Substitutions in a nanobody designed against MlaF

The target is the putative phospholipid import ATP-binding protein MlaF from unclassified Planctomycetota.

Target sequence: MEETTKPQATTERPASGEAAPIIRFRGVHKSFGDKVILDGLDLDVPEGQTLVIMGPSGTGKSVTLRHVIGLMQPDQGQVEVWGKDVNQIARKELVALRKRIGYLFQDGALINWLNVGDNVALPLRENSKLDEAEIREKVEHKLELVHLPGIWDRMPGELSGGMRKRVGLARALITDAELILYDEPNAGLDPEMSGSINQLIAEIADTLGITSVVVTHLQSCVRVVADRVVLLEKGRLVVDLPRDEFLASKHPRVRSFLGDDPD

Starting nanobody, numbered sequentially rather than by an antibody scheme: QVQLQESGGGLVQAGGSLRLSCAASGSTLSDAVVGWYRQAPGKEREFVAGILPNGRTKYADSVKGRFTISRDNDTVYLQMNSLKPEDTAVYYCAAYWELQTSRDPGAQYWGQGTQVTVSS

The two are predicted to dock like this:
């Protein structure tokens, strides 16, 4: 019944302006052995919006993000980013495309033996000819953006989980990314820290005009950050709705995932 | 799938030397941030030495002057000289690839570990 039956919204793209979608999945299949992860995924991410991908653990949310950066190749179908098929372009072109993408991995991925400043600086030291004074200035600016000024010399082990997430975000933004991918940004955070991170994600999207994709299972994240929400289940896109319509949806699969009362 | 494999551990007399190696299957360590860590029985895992893609290195104070980390294209080495009984531990390598420079970005990947035993 409600399998793929979110009626009008799944057959029509939202009117979000005239911009072509920045990310396009068309008929994407992906399996590992006999385990099907993506099963004919069609997905558009409009430029300048925050799209939230919801679904239970193990349903292909993170696999979907990995396809965007060309880390995985689909078994069938096509993934385009900025109009380029990320699985057909040369490695050098893929690396150049990735310089325009920030990715906040679920585990935080800070290098524990580097201080905060050196962690945030890492992409610049690997990808640019900037001198150390220029790098210092850029890093301090991004740390200020994530509300952590003055912590260059701190070590990751001295930080709360929320602070580590903010440092990871500063690192993801250091190359002035135009697209940010968040893989379960609230994982491991208590509710207060989780809410704080959600507000920061929304603030960055608004301030920088960055396109964002957030994978999460948390309704509280959706309420703060989303412009549009898709529900991914068993490798298929169940619904694709504007945030408020998603949260108020009577679709049985949405209710089962979110609970009884949308309020 | 990236997998890391350490080798070169074993039993050695105090004052001796060992050279550990770390290699990745399915990828290369030439553009990775690589760290060596160790864990002695009953103790927490601790940082030993690290190397960045640009060749910069860092060492824990307890091993400075005795251990040298290096990279030869696809393999990262830890040369351990003047070994002490206190260096006895399982040694792990871990690798991290930055998104913008590598095909295999993501969480830090860990090897299975290699035992180093220094007899007194």
């Amino acid at each position: 019944m409600e399998e793929t039956t979110k009626p009008q919204a799944t057959t029509e793209r939202p009117a979000s302006g005239e911009a072509a979608p920045i990310i396009r999945f068309r008929g994407v299949h992906k399996s590992f052995g006999d385990k099907v992860i993506l099963d004919g995924l069609d997905l558009d991410v409009p430029e300048g919006q925050t799209l939230v991908i919801m679904g239970p653990s193990g349903t292909g949310k993170s696999v979907t993000l990995r396809h965007v950066i060309g880390l995985m190749q689909p078994d069938q179908g096509q993934v385009e980013v900025w109009g380029k098929d990320v699985n057909q372009i040369a490695r050098k072109e893929l690396v150049a495309l990735r310089k325009r993408i920030g990715y906040l991995f679920q585990d935080g991925a800070l290098i524990n033996w580097l201080n905060v400043g050196d962690n945030v600086a890492l992409p610049l030291r690997e990808n640019s000819k900037l001198d150390e004074a220029e790098i210092r200035e850029k890093v301090e600016h991004k740390l200020e953006l994530v509300h952590l000024p003055g912590i260059w010399d701190r070590m990751p082990g001295e930080l709360s989980g929320g602070m580590r997430k903010r440092v990871g975000l500063a690192r993801a933004l250091i190359t002035d990314a135009e697209l940010i991918l968040y893989d379960e940004p609230n994982a491991g955070l208590d509710p207060e820290m989780s809410g704080s991170i959600n507000q920061l994600i929304a603030e960055i999207a608004d301030t920088l005009g960055i396109t964002s994709v957030v994978v999460t299972h948390l309704q509280s994240c959706v309420r703060v950050v989303a412009d549009r929400v898709v529900l991914l289940e068993k490798g298929r896109l169940v619904v694709d709705l504007p945030r408020d319509e998603f949260l108020a949806s009577k679709h049985p699969r949405v209710r089962s995932f979110l609970g009884d009362d949308p309020d | 799938q990236v997998q890391l494999q350490e080798s070169g551990g074993g039993l050695v007399q105090a004052g001796g030397s060992l050279r550990l190696s770390c290699a990745a299957s399915g990828s290369t360590l030439s553009d990775a941030v690589v760290g060596w860590y160790r864990q002695a029985p009953g103790k927490e895992r601790e940082f030993v030495a690290g190397i960045l893609p640009n060749g910069r290195t860092k060492y824990a104070d307890s091993v400075k002057g005795r251990f040298t980390i290096s990279r030869d294209n696809d393999t990262v080495y830890l040369q351990m000289n003047s070994l002490k009984p206190e260096d006895t531990a399982v040694y792990y390598c871990a690798a991290y690839w930055e998104l913008q420079t590598s095909r295999d970005p993501g969480a830090q990947y860990w090897g299975q570990g290699t035992q180093v035993t220094v007899s007194s």

All structures and effects are computed predictions, with no laboratory measurement behind them.

The first candidate carries Pro53Val in CDR2 with Gln100Ser and Gln108Ile in CDR3. It gives a predicted gain and becomes the template, the design on which further substitutions are made. Ser100 stays against target Lys99, adds contact with Arg98 and hydrogen-bonds to Asn127, as binder Glu98 now does. The nonpolar Ile108 settles on target Ala109, while Val53 keeps the contact with target Glu126. Both bonding and packing may contribute.

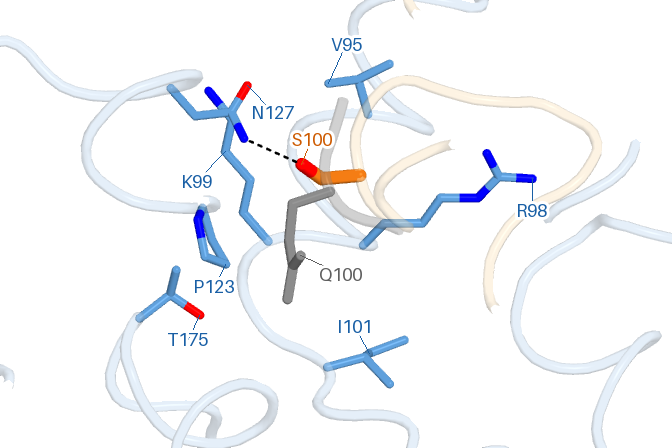
Gln100Ser near target Arg98, Lys99 and Asn127, with the old side chain gray, the new one orange and target residues blue. Here and below, any dashes link polar atoms that lie close in one sampled model; the discussion ignores those that don't recur across predictions.

With Gly35Met, Asp104Met and Gly106Tyr, predicted binding is weaker. Met35 and Tyr106 reach target Trp113 and Tyr103, respectively, while Met104 remains peripheral. However, framework Tyr37 loses its hydrogen bond to target Trp113, suggesting that bulk at position 35 disturbs the fit around that ring.

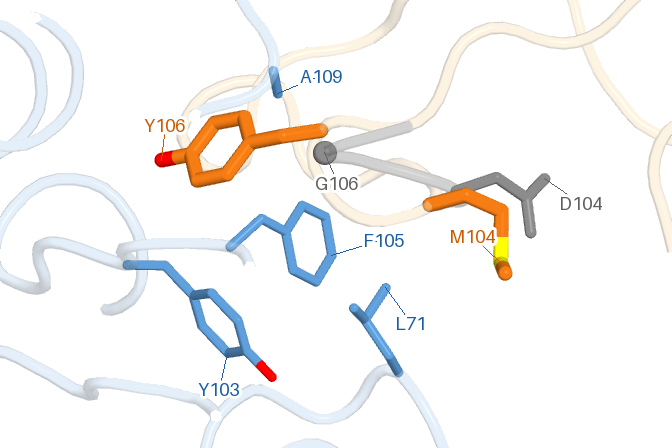
Gly106Tyr and Asp104Met with target Leu71, Tyr103 and Phe105.

Thr101Ser and Arg103Asp have a positive predicted effect, and both enter the template. Binder Arg103 sat near the like-charged target Arg91, whereas Asp103 forms salt bridges with target Arg91 and Arg98 and rests on Leu71. Hydrogen bonds also appear from binder Tyr96 to target Arg171 and between the backbones of binder Gly106 and target Ala109. Since position 101 makes little contact, charge reversal is the likelier cause, though it is not tested alone.

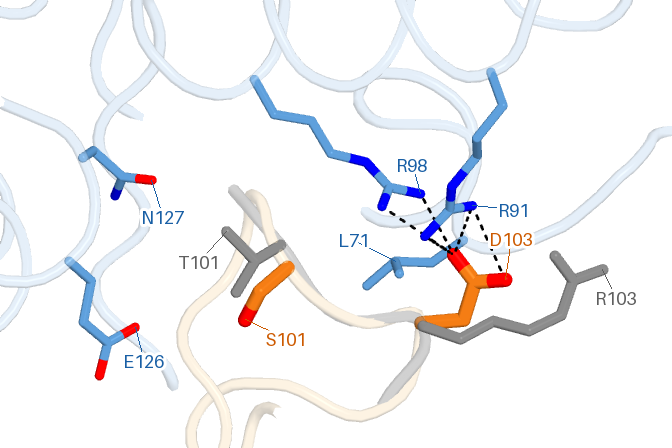
Arg103Asp and Thr101Ser with target Leu71, Arg91 and Arg98.

Pairing Tyr96His with Ala107Leu brings a predicted loss. Tyr96 spanned target Ile111, Leu122 and Arg171, but the shorter histidine retains only Ile111. Leu107 meets the charged target Asp107, probably a poor partner, and binder Gly106 loses its backbone bond.

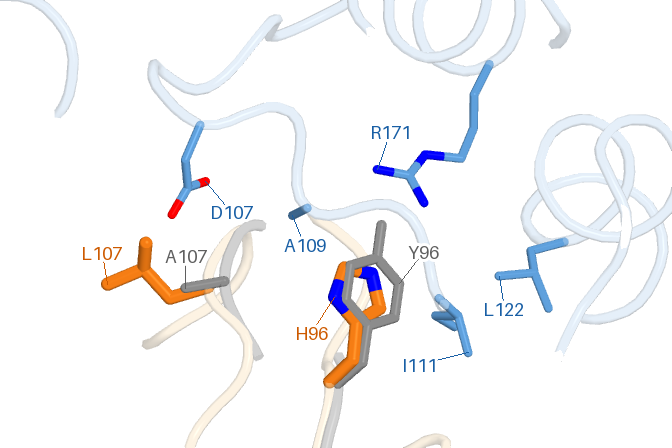
Tyr96His and Ala107Leu with target Asp107, Ile111, Leu122 and Arg171.

The candidate with Leu52Tyr, Val53Tyr and Glu98Tyr is predicted to bind far more weakly. Position 52 trades target Trp113 for Leu122, while Tyr53 stays on target Glu126. Position 98 moves from target Pro123 and Glu126 to Phe105 and Arg171. Binder Tyr96 no longer lies against that arginine, so the new ring may displace it.

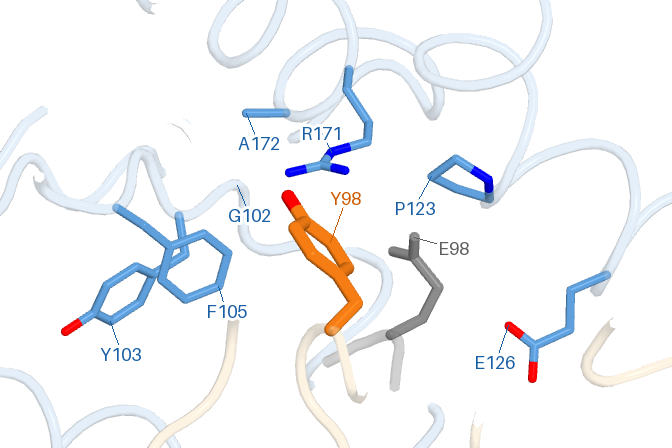
Glu98Tyr among target Phe105, Pro123, Glu126 and Arg171.

For Val53Thr with Ser102His, the predicted effect is negative. The more polar Thr53 only grazes target Glu126. His102 preserves a backbone hydrogen bond to target Arg98, but binder Asp103 loses its salt bridge to that residue and Gly106 its backbone bond, perhaps because the loop shifts.

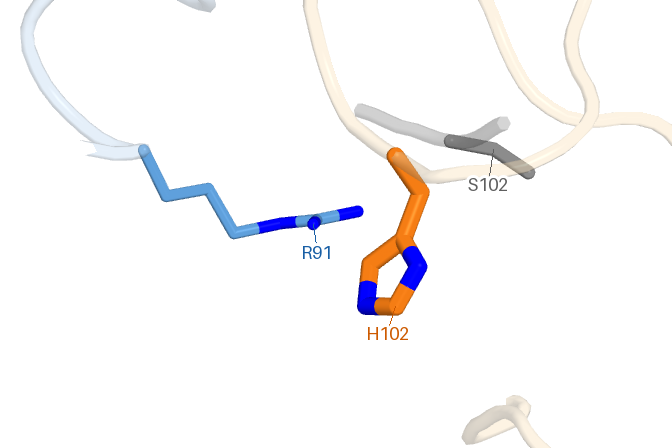
Ser102His beside target Arg91.

Gly35Val and Tyr96Thr produce a large predicted loss. The nanobody cannot be placed reliably, so there are no new contacts to interpret. Valine may crowd target Trp113, and threonine is probably too short to replace the tyrosine against target Arg171.

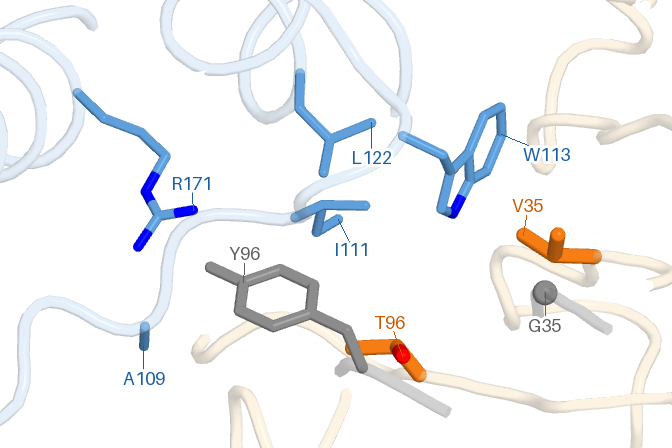
Tyr96Thr and Gly35Val with target Ile111, Trp113 and Arg171.

Val53Lys with Ile108Val weakens predicted binding. Lys53 contacts target Glu126 and makes a backbone hydrogen bond to it, but no salt bridge forms despite the opposite charges. The smaller Val108 nearly loses touch with target Ala109. Binder Tyr96 also gives up its hydrogen bond, and Leu99 leaves target Ile69.

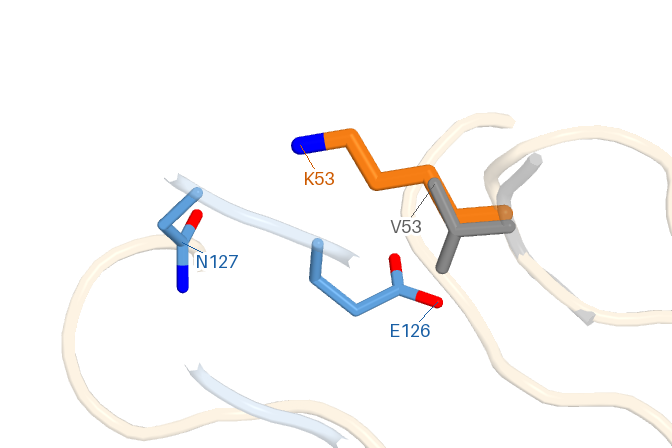
Val53Lys beside target Glu126 and Asn127.

Together, Glu98Phe, Ser101Thr and Ala107Lys give a predicted loss. Phe98 removes a negative charge near target Glu126 and adds contact with Leu122, Thr101 gains a backbone hydrogen bond to target Arg91, and Lys107 finds no lasting partner. These changes look harmless or helpful, so the lost bond from binder Ser100 to target Asn127 offers only a tentative explanation.

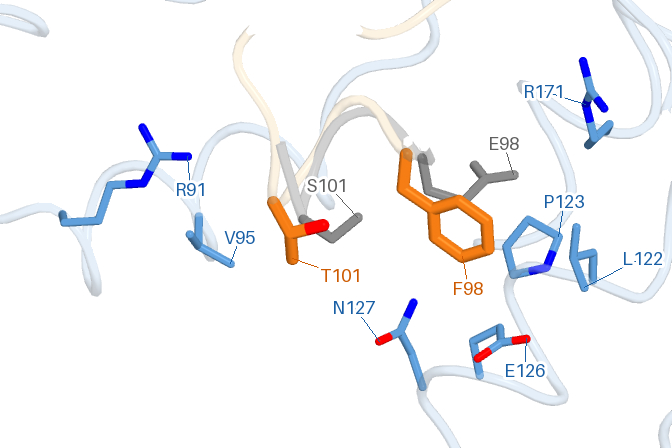
Glu98Phe and Ser101Thr with target Arg91, Leu122, Pro123 and Glu126.

With Gly35Phe, Ser102Asn and Asp103Leu, predicted binding is much weaker. The uncharged Leu103 cannot keep the salt bridges to target Arg91 and Arg98, and Asn102 lacks the backbone bond to the latter. Phe35 presses on target Trp113 and, as with methionine there, binder Tyr37 loses its hydrogen bond.

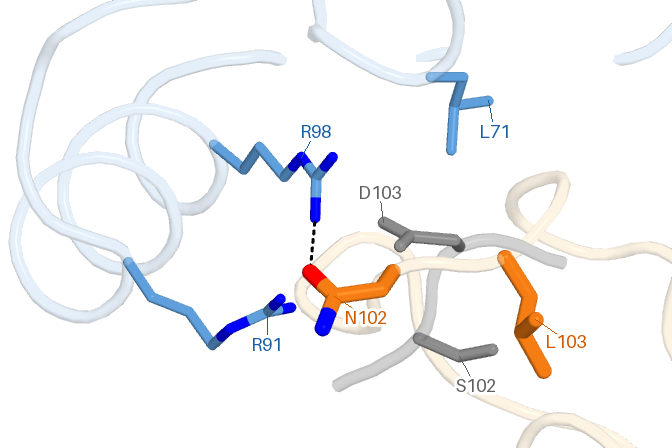
Asp103Leu and Ser102Asn with target Leu71, Arg91 and Arg98.

Asp103Trp and Gly106Ala have a strongly negative predicted effect. Trp103 forfeits both salt bridges and, for all its size, only brushes the target. Ala106 touches target Phe105 but loses the backbone bond to Ala109. The added nonpolar contact appears to be poor compensation for these polar links.

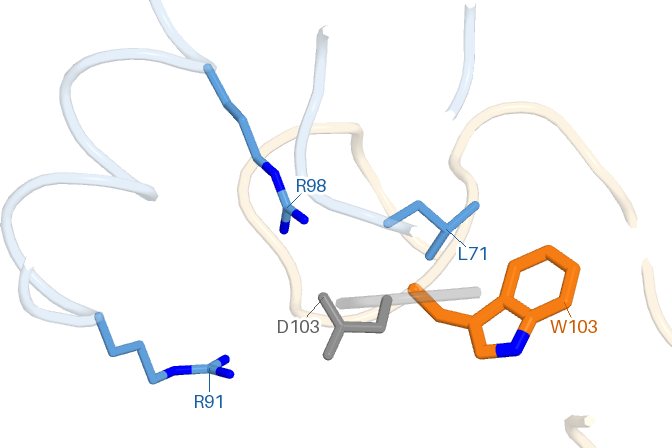
Asp103Trp near target Leu71, Arg91 and Arg98.

The candidate bearing Arg56Phe and Pro105Val is predicted to bind more weakly. Phe56 removes a positive charge near target Arg125 and makes no stable contact. Val105 covers target Leu71 and Phe105 as proline did, yet binder Tyr96 and Gly106 lose their hydrogen bonds. The rigid proline may help hold CDR3 in position for those bonds.

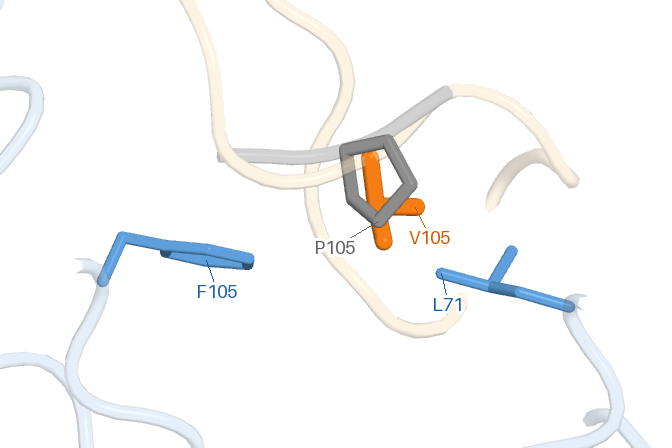
Pro105Val against target Leu71 and Phe105.

Lys58Val and Ser100Arg leave predicted binding essentially unchanged, and neither is adopted. Val58 still contacts target Trp113. Arg100 hydrogen-bonds to target Thr175 and to the target backbone at Arg98, Ile101 and Ala172. These additions may be offset nearby, where binder Leu99 leaves target Ile69 and Arg98, and binder Tyr96 loses its hydrogen bond.

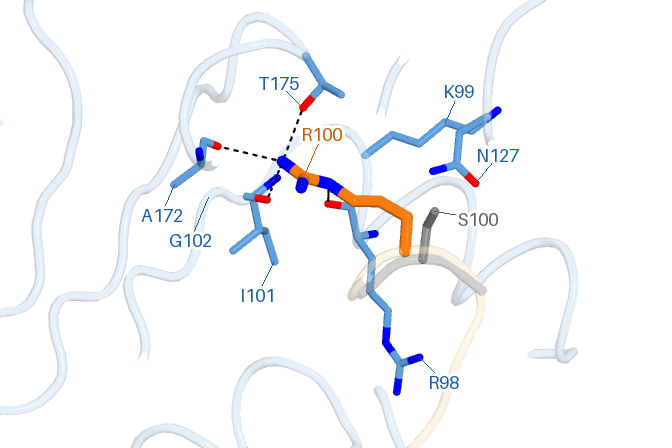
Ser100Arg among target Arg98, Ile101, Ala172 and Thr175.

Combining Val33Arg, Leu52Phe and Ser102Phe causes a large predicted loss. Arg33 gains a salt bridge to target Glu126 but abandons Trp113, while Phe52 adds contact with target Leu122. In CDR3, Phe102 loses the backbone bond to target Arg98, and binder Tyr96, Glu98 and Ser100 each lose an interaction, which probably outweighs the additions.

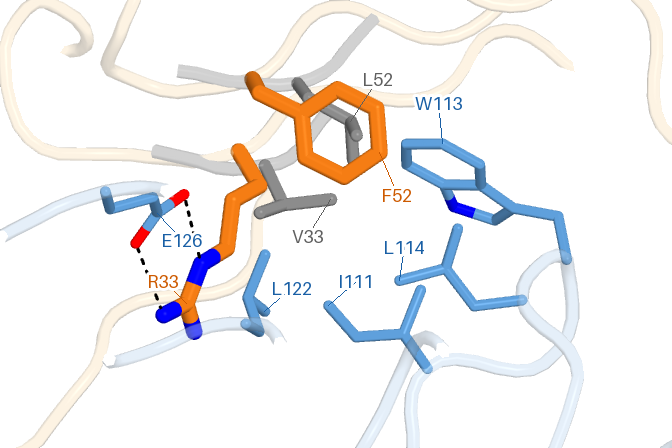
Val33Arg and Leu52Phe with target Ile111, Trp113, Leu122 and Glu126.

With Arg56Ser and Ser100Tyr, the nanobody is predicted to bind more tightly, and both substitutions join the template. Tyr100 keeps serine's links to target Lys99 and Asn127, lays its larger side chain against Pro123 and Asn127, and adds a hydrogen bond to Glu126. Ser56 makes no lasting contact but removes the like charge near target Arg125. Either change could contribute, and no contacts are lost elsewhere.

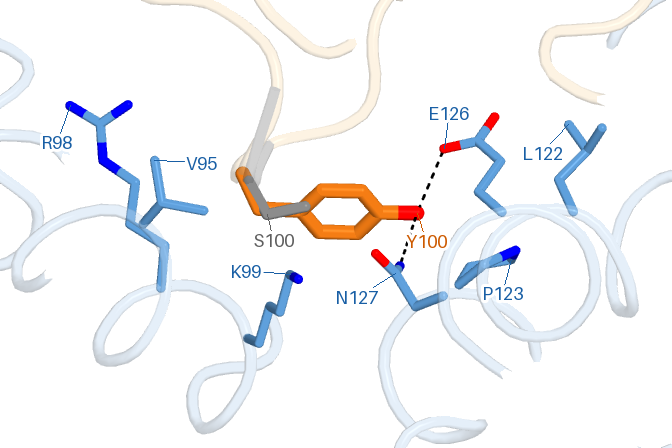
Ser100Tyr among target Lys99, Pro123, Glu126 and Asn127.

Tyr96Val with Pro105Ile makes predicted binding far weaker than that of the new template. Ile105 keeps proline's partners, but Val96 reaches neither target Ile111 nor Arg171, and binder Leu99 detaches from target Arg98. This fits a need for tyrosine's length and hydroxyl, although removing the proline may also matter.

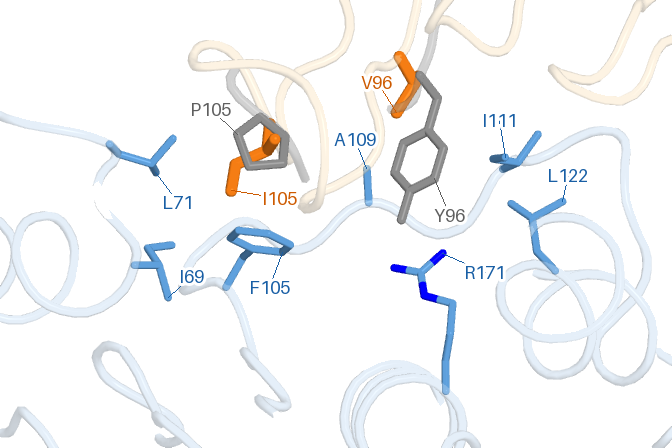
Pro105Ile and Tyr96Val with target Leu71, Phe105, Ile111 and Arg171.

For Gly35Arg and Gly50Ile, the predicted effect is strongly negative. No dependable arrangement of the complex emerges, so contacts cannot explain the result. Both glycines lie at the edge of target Trp113, and larger residues plausibly take up room its ring needs.

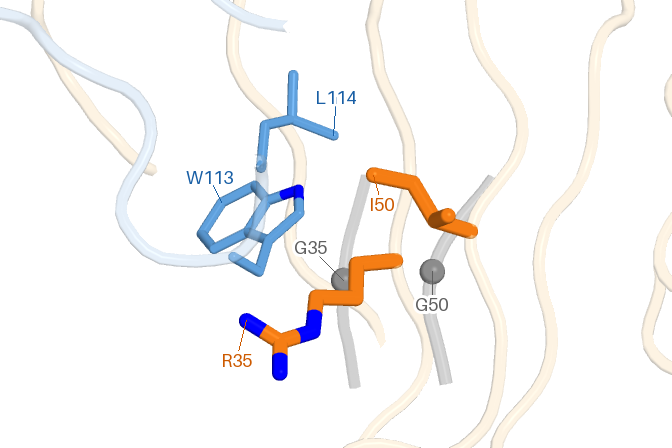
Gly35Arg and Gly50Ile with target Trp113 and Leu114.

The best design overall carries Pro53Val, Arg56Ser, Gln100Tyr, Thr101Ser, Arg103Asp and Gln108Ile. It shows a large predicted gain over the start, with a confidently modelled interface.

Final sequence: QVQLQESGGGLVQAGGSLRLSCAASGSTLSDAVVGWYRQAPGKEREFVAGILVNGSTKYADSVKGRFTISRDNDTVYLQMNSLKPEDTAVYYCAAYWELYSSDDPGAIYWGQGTQVTVSS

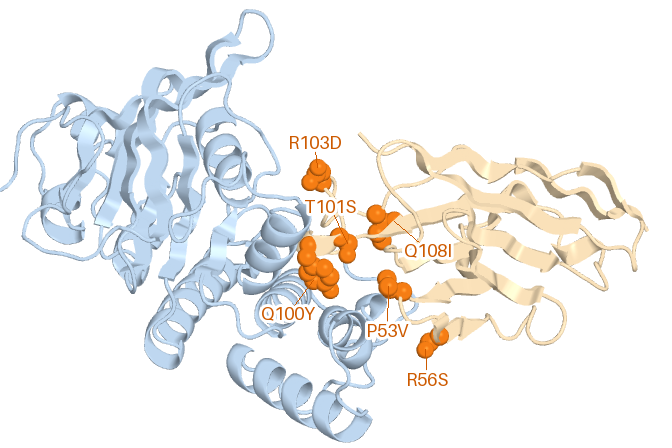
The final complex, with the target pale blue, the binder pale orange and side chains that differ from the start as orange spheres.

The predictions favor a binder that surrounds target Trp113 with Val33, Tyr37, Phe47, Leu52 and Lys58, while keeping glycine at 35 and 50. In CDR3, they favor tyrosine at 96 for target Ile111 and Arg171, leucine at 99 for target Ile69 and Arg98, and a hydrogen-bonding aromatic at 100 for target Pro123, Glu126 and Asn127. An acidic side chain at 103 suits target Arg91 and Arg98. Binder Ser102, Pro105 and Gly106 appear to support the loop's backbone bonds, with nonpolar Val53 and Ile108 adding packing.

The predictions disfavor bulk at binder positions 35, 102 and 106, shorter residues at 96, aromatics at 98, and positive or hydrophobic residues at 103. Because every candidate combines substitutions, these preferences are inferences. Across them, a new contact tends to bring no predicted benefit when it comes at the expense of established CDR3 interactions.